Client: How does a small helical protein grip a surface that offers little but alanines, a methionine and a few polar groups? The target is an XRE family transcriptional regulator from Hyphomicrobiales.

Target sequence: MTPEQCRAARGWLDWSQDNLASAAHVSLSTVRDFEKSRHVPIANNLAAMEAALEMQGIVFVDDGGTYGITYAKPEKEQGALDGIN

Starting binder: SSDEEEYRAARAILRAQKAIMFKFLNGEMSKEEFIEAAIEIAKYGLKLNKEAGIHNFELFVMQFFEEARKRFGEKFDEEAGEKMFEEILEKAR

Co-folded model of the target and the binder:
């Protein structure tokens, strides 16, 4: 995930940097400094930020120097109780 | 590098957690199967890196509760969920 992809993914989800920081259990400054290309987060924090965005349906694309994001809309949301006890 | 290995391990753990979470919440995995798989993933993560393993487990719990609330609302038994994850972490340590 690049800073550009992170900003694009947040934009798609209508997420603030605070929303991403909370969802990934990282500091706001971790997200902000990454997106400004000031600092690459430690490995686990970068993975956590990516996972938080992927939980929402974001797919990161890197195709040999062409990269972006796509969104995998959930096929359907369950409207009634289904298998939870 | 060691950073790249840590990154790949964290990605694998977080993806495995998501996979079993969705299977369980979709009714495709039993509660017993989910608990056993969750313990194995947590054991692996804690063995590799204790601090990262705890962080990834905390994400797992938070993401599970958010998804369960989204799907089931008031029907989701949060107290039972809390007890389940406390047991998973205890058995993984």
């Amino acid at each position: 995930m690049t800073p550009e992809q992170c900003r694009a993914a947040r934009g798609w989800l209508d997420w603030s940097q605070d929303n991403l920081a909370s969802a990934a259990h990282v500091s706001l400054s971790t997200v902000r400094d990454f997106e400004k290309s000031r600092h690459v987060p430690i490995a686990n924090n970068l993975a956590a930020m990516e996972a938080a965005l992927e939980m929402q349906g974001i797919v990161f694309v890197d195709d040999g120097g062409t990269y972006g994001i796509t969104y995998a809309k959930p096929e359907k949301e369950q409207g009634a109780l289904d298998g939870i006890n | 590098s060691s950073d790249e290995e840590e990154y790949r391990a964290a990605r694998a753990i977080l993806r495995a957690q998501k996979a079993i979470m969705f299977k369980f919440l979709n009714g495709e995995m039993s509660k017993e199967e989910f608990i056993e798989a969750a313990i194995e993933i947590a054991k692996y993560g804690l063995k590799l890196n204790k601090e990262a393993g705890i962080h990834n487990f905390e994400l797992f719990v938070m993401q599970f509760f958010e998804e369960a609330r989204k799907r089931f609302g008031e029907k989701f038994d949060e107290e039972a969920g809390e007890k389940m994850f406390e047991e998973i972490l205890e058995k993984a340590r």

Consultant: It must cover the nonpolar surface while giving the polar groups partners. Binder helix 1 runs along target A47, A51 and M55, pairing arginines with target E50 and E54, while helix 3 meets target A23 to H25 and N44. Every structure here, and every gain, loss or tie, is a computed estimate rather than a measurement.

Client: Taking the starting binder as the incumbent, what does Q63L do?

Consultant: Predicted affinity falls. In helix 3, glutamine rests against target M55, whereas leucine only grazes it and A23. Binder R11 also loses its salt bridge to target E54. Leucine may branch too early to reach across, and the mutant is set aside.

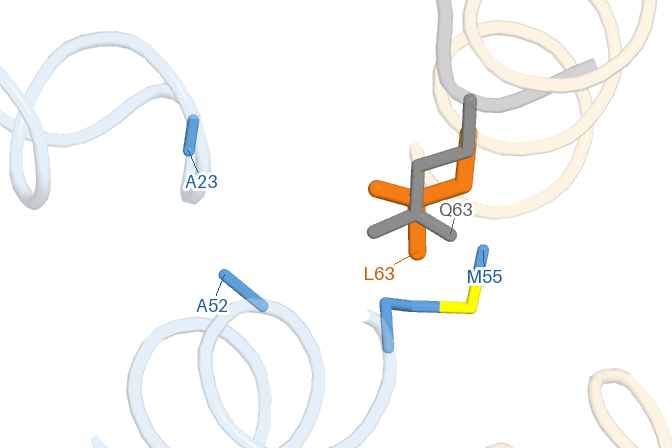
Q63L near target A23, A52 and M55, with the old side chain gray, the new one orange and target residues blue. Throughout, dashed lines are the polar contacts of just the one model drawn; the discussion ignores those that don't recur across predictions.

Client: What about R11N with G27R?

Consultant: This mutant is predicted to bind far more weakly, and its placement is uncertain. Binder R11 lies against target A47 and pairs with E50 and E54, which short, neutral asparagine could hardly reproduce. Binder G27 has no lasting contact, but its loop may need glycine's flexibility. Either substitution could be responsible.

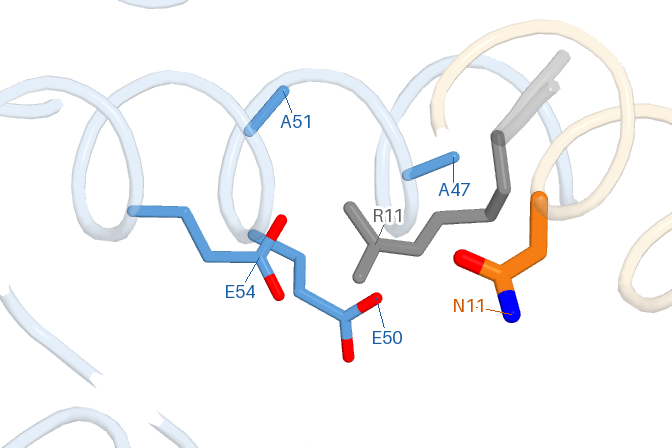
R11N with target A47, E50, A51 and E54.

Client: And N26A?

Consultant: It is predicted to be tolerated. At the end of helix 1, asparagine brushes target Q78 and alanine brushes E77, so there seems little to lose. A tie leaves the incumbent in place.

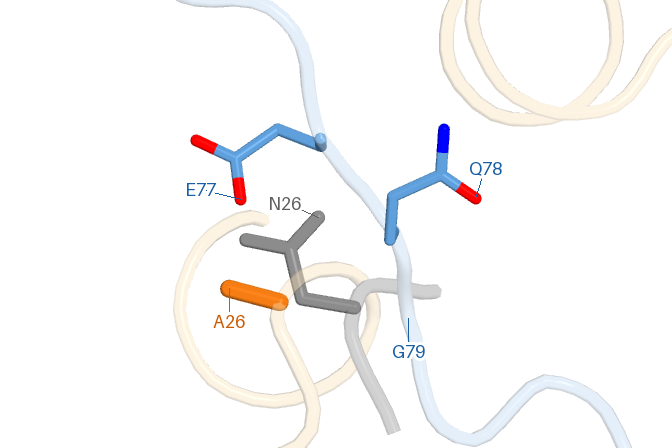
N26A beside target E77, Q78 and G79.

Client: How does K75M fare?

Consultant: Predicted affinity is much lower, with no reliable binding arrangement. This loop lysine only skims target L81, so its contacts do not explain the drop. Methionine has similar length but no charge, which may matter.

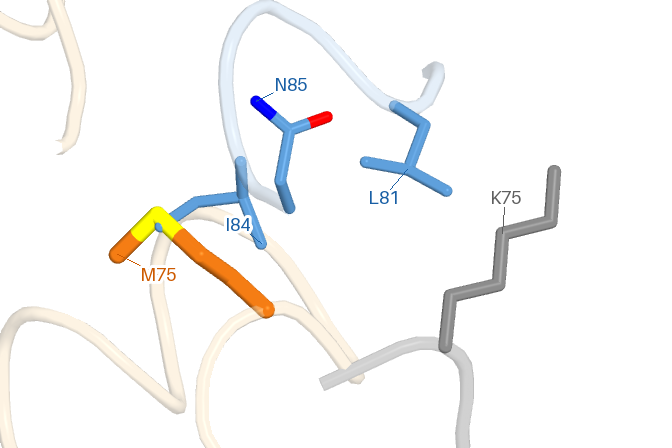
K75M laid onto the earlier design's pose, near target L81, I84 and N85.

Client: And K75Y?

Consultant: It too is predicted to be severely damaging, and the complex is again poorly defined. An aromatic ring might seem suited to target L81, but tyrosine also removes the positive charge. The incumbent keeps lysine.

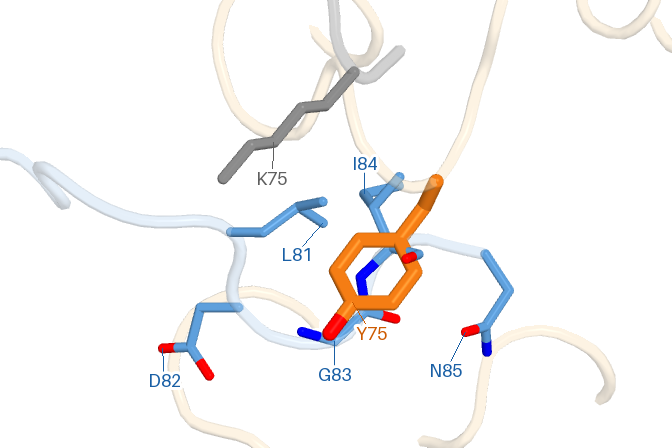
K75Y laid onto the earlier design's pose, near target L81, I84 and N85.

Client: What happens with E6D?

Consultant: Predicted affinity holds steady. Both acids, early in helix 1, make only glancing contact with target A43, so the shortening probably costs nothing important.

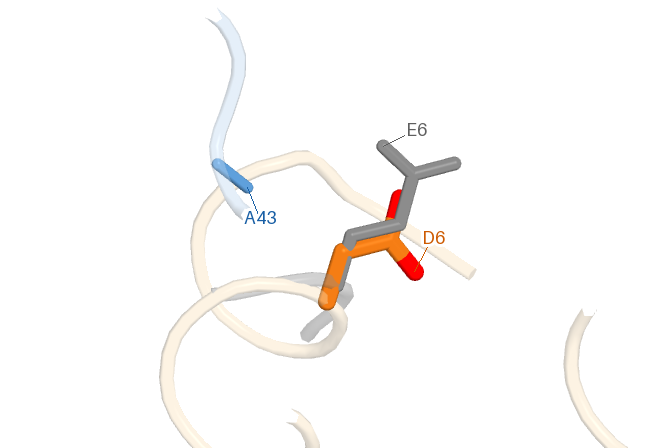
E6D beside target A43.

Client: What of A52H?

Consultant: The mutant is predicted to bind about as tightly as the incumbent. Histidine in helix 3 leans on target N44 just as alanine does, so the ring fits but brings no new partner. Binder R11 loses its salt bridge to target E54 without an evident net cost.

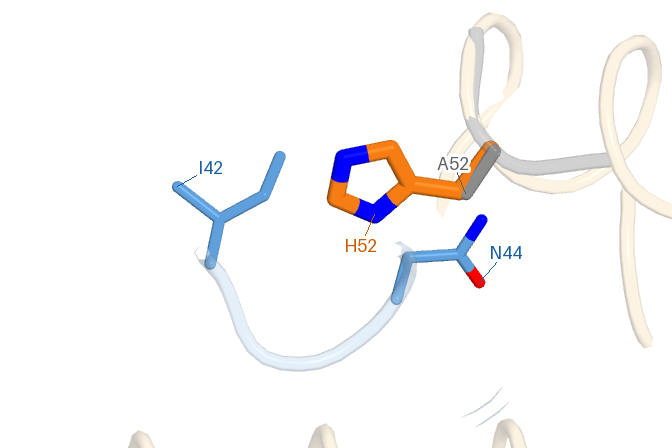
A52H with target I42 and N44.

Client: How about K18R?

Consultant: Predicted affinity rises. Lysine in helix 1 hydrogen-bonds to the backbone of target E54 and lies against M55. Arginine keeps the M55 contact and forms a salt bridge with E54, plausibly because its broad guanidinium group reaches the carboxylate more easily. Binder E67 also meets target M55, while binder R11 gives up its bridge to E54. This mutant becomes the incumbent.

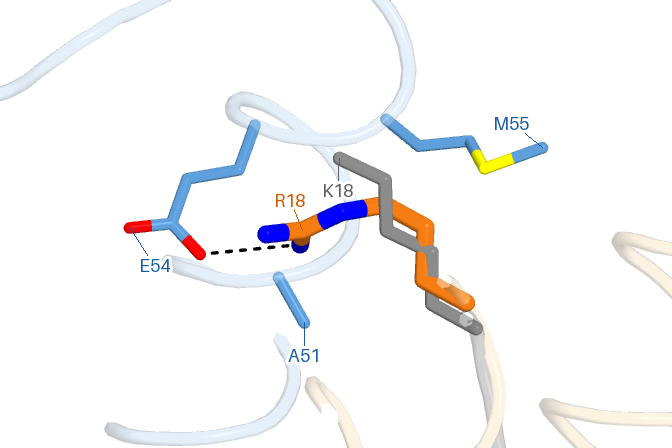
K18R with target A51, E54 and M55.

Client: What do E6L and R11H do together?

Consultant: Predicted affinity falls sharply, and no dependable pose emerges. In the incumbent, binder E6 merely brushes target A43, while R11 pairs with target E50. Histidine is shorter and mostly neutral, so it would struggle to keep that bridge. Both mutants lacking R11 fare badly, which casts suspicion on its loss, but each carries a second substitution.

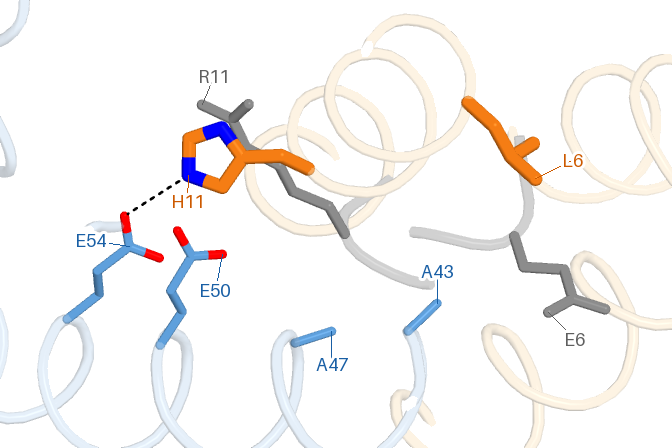
R11H and E6L with target A43, A47, E50 and E54.

Client: And D3E?

Consultant: It is predicted to be neutral. Near the start of helix 1, aspartate grazes target A43, and glutamate extends that light touch to P41 and I42. A longer acid apparently gains little from these nonpolar neighbors, and it is not kept.

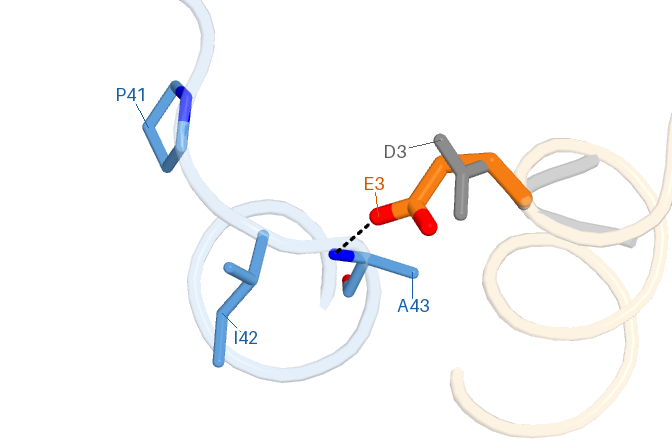
D3E near target P41, I42 and A43.

Client: What about H55Q with M62S?

Consultant: The pair is predicted to be advantageous. Both sit in helix 3. Binder H55 lies against target H25 and hydrogen-bonds to N44 and the backbone of A24 and H25; glutamine keeps only the N44 bond. Binder M62 rests on target A23, whereas serine hydrogen-bonds to H25. That new bond may help, but this comparison cannot divide the credit. Both substitutions join R18 in the incumbent.

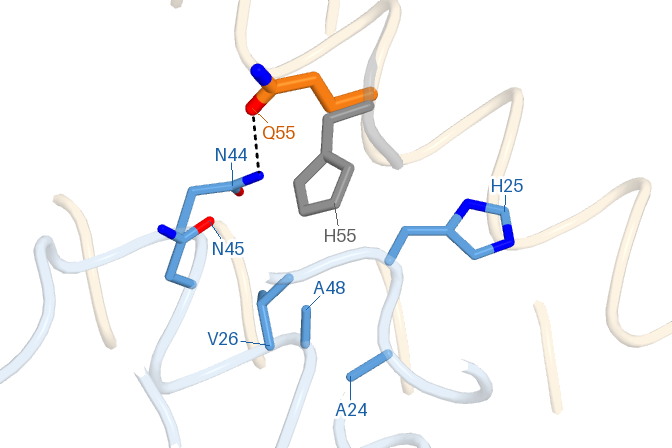
H55Q with target A24, H25 and N44.

Client: How does L59F do?

Consultant: It is predicted to bind more weakly. Leucine in helix 3 nestles against target A24, H25 and A48. Phenylalanine keeps these and adds target A51 and A52, yet binder A52 loses target N44 and binder E67 loses target M55. The ring may be too bulky for this shallow surface, disturbing the helix's fit. Leucine stays.

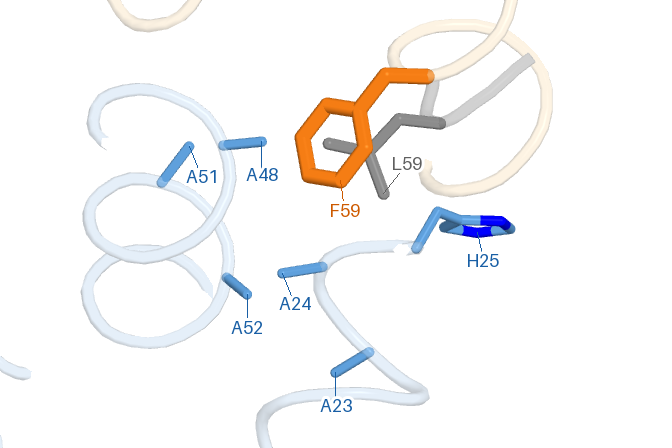
L59F with target A24, H25, A48, A51 and A52.

Client: And K75R?

Consultant: Predicted affinity is essentially unchanged. Lysine here just brushes target N85, while arginine hydrogen-bonds to Q78 and rests on L81, without earning a place in the incumbent. Given the methionine and tyrosine results, positive charge looks like what this loop position needs, though the contacts do not show why.

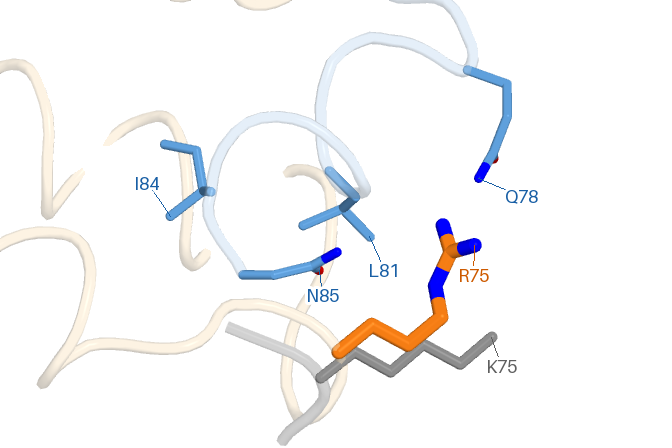
K75R with target Q78, L81, I84 and N85.

Client: What does D3Y do?

Consultant: The mutant is predicted to bind more tightly. Where aspartate only skims target A43, tyrosine spreads over V40, I42 and A43 and hydrogen-bonds to the backbone of P41. Since glutamate makes no difference here, the gain likely comes from a ring covering nonpolar surface while also supplying a hydrogen bond. Binder Y7 loses target A43 and binder Q55 loses its bond to target N44, yet this becomes the incumbent.

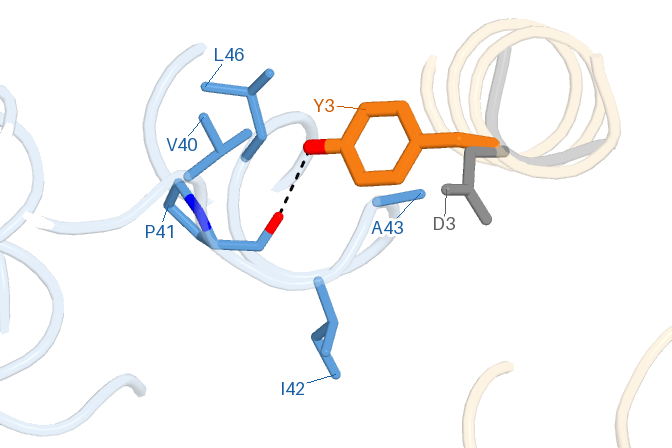
D3Y with target V40, P41, I42 and A43.

Client: What about A80T?

Consultant: It is predicted to be tolerated, with no clear gain. In helix 4, threonine settles against target I84, which alanine only grazes. That residue lies in the target's tail, where probable mobility may make extra contact worth little. Alanine remains.

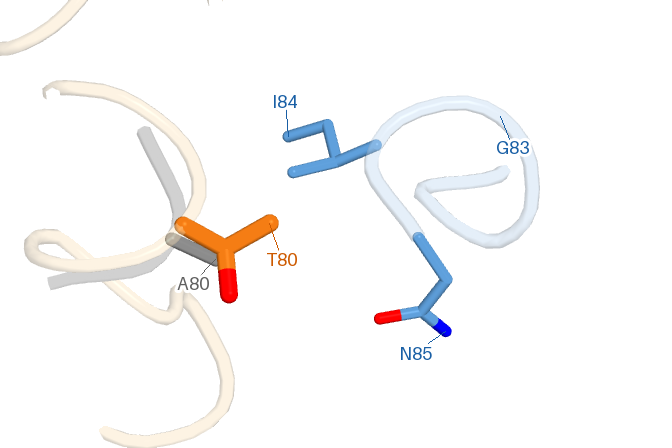
A80T near target G83, I84 and N85.

Client: And S62M?

Consultant: Predicted affinity is far lower. Serine's hydrogen bond to target H25 disappears, methionine finds no stable partner, and the binder shifts. Binder R18 loses its bridge to target E54, and binder F24 and A52 part from target I84 and N44 respectively. Although the starting binder has methionine here, serine seems important alongside Q55 and Y3.

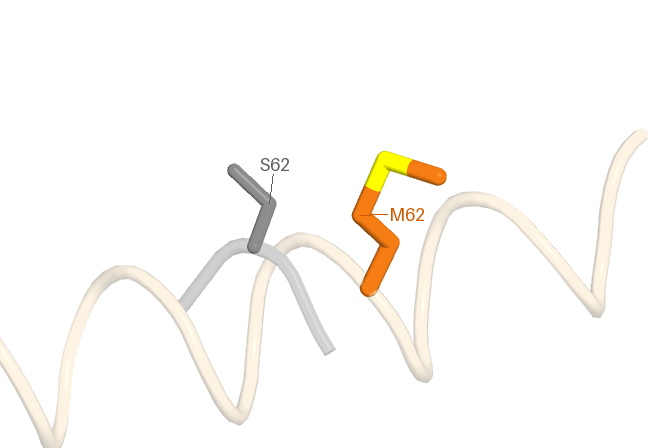
S62M with the old binder laid onto the new pose and no target residue close enough to draw.

Client: How does Q63W fare?

Consultant: Predicted affinity stays about level. Tryptophan keeps glutamine's contact with target M55, adds A51 and A52, and hydrogen-bonds to the backbone of A23, while binder E67 loses target M55. Unlike leucine, both glutamine and tryptophan lie firmly against M55, which may be what counts. Glutamine is retained.

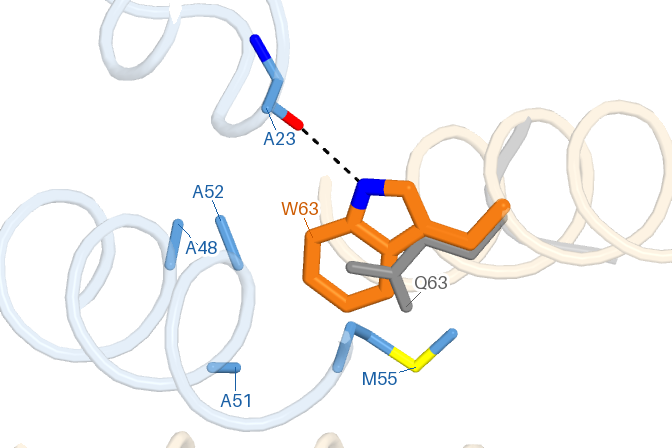
Q63W with target A23, A51, A52 and M55.

Client: What about S62M with D77N?

Consultant: Together they are predicted to be highly damaging. The bond to target H25 is lost and the binder shifts again. Binder D77, in a loop, lightly touches target I84 and N85, while asparagine has no persistent contact. S62M alone gives a similarly large drop, so D77N offers no evident rescue and its own effect is unclear.

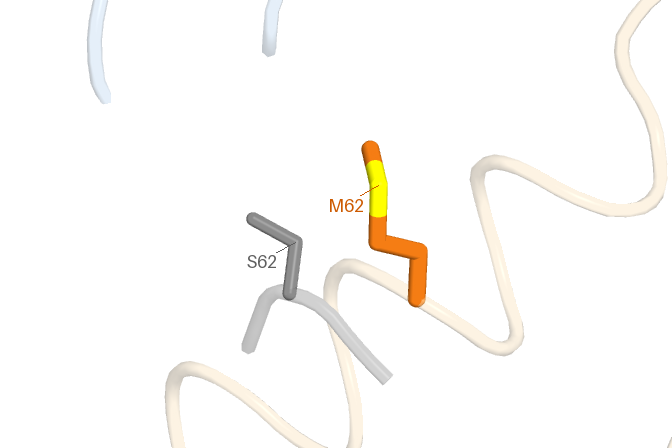
S62M with the old binder laid onto the new pose, without any target residue near enough to draw.

Client: Which design is best overall?

Consultant: The incumbent carrying D3Y, K18R, H55Q and M62S. It is predicted to bind far more tightly than the starting binder, with a confidently modelled interface.

Final binder: SSYEEEYRAARAILRAQRAIMFKFLNGEMSKEEFIEAAIEIAKYGLKLNKEAGIQNFELFVSQFFEEARKRFGEKFDEEAGEKMFEEILEKAR

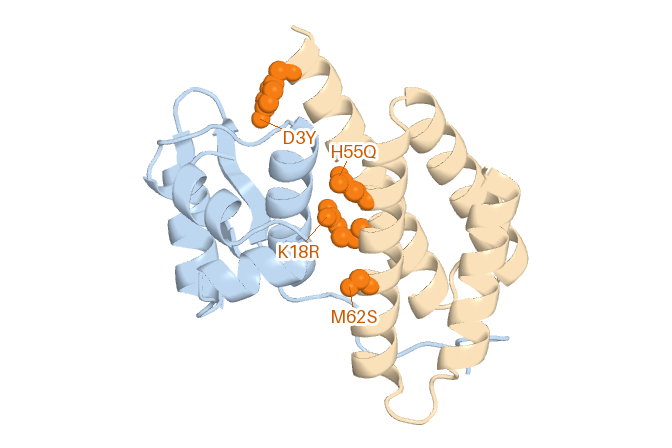
The whole final complex, with the target pale blue, the binder pale orange and side chains that differ from the start as orange spheres.

Client: So what does this target want from a binder?

Consultant: In helix 1, the predictions favor tyrosine at position 3 over target V40 to A43, and arginine at 18 for target E54 and M55. In helix 3, they favor leucine at 59 against target A24, H25 and A48, serine at 62 bonding to target H25, with glutamine at 55 alongside, and a side chain at 63 that reaches target M55.

Other binder residues support the modelled interface but go untested. L14, M21 and F22 cover target A47, A51 and M55; Y7, R15 and N56 partner target E50, E54 and N44 respectively; and F24, F72 and F76 hold the target's tail.

The predictions argue against phenylalanine at 59, leucine at 63, a return to methionine at 62, losing the positive charge at 75 and, less certainly, replacing R11. Added contacts alone often bring no predicted gain, so the side chain's size and chemistry should match the patch it faces.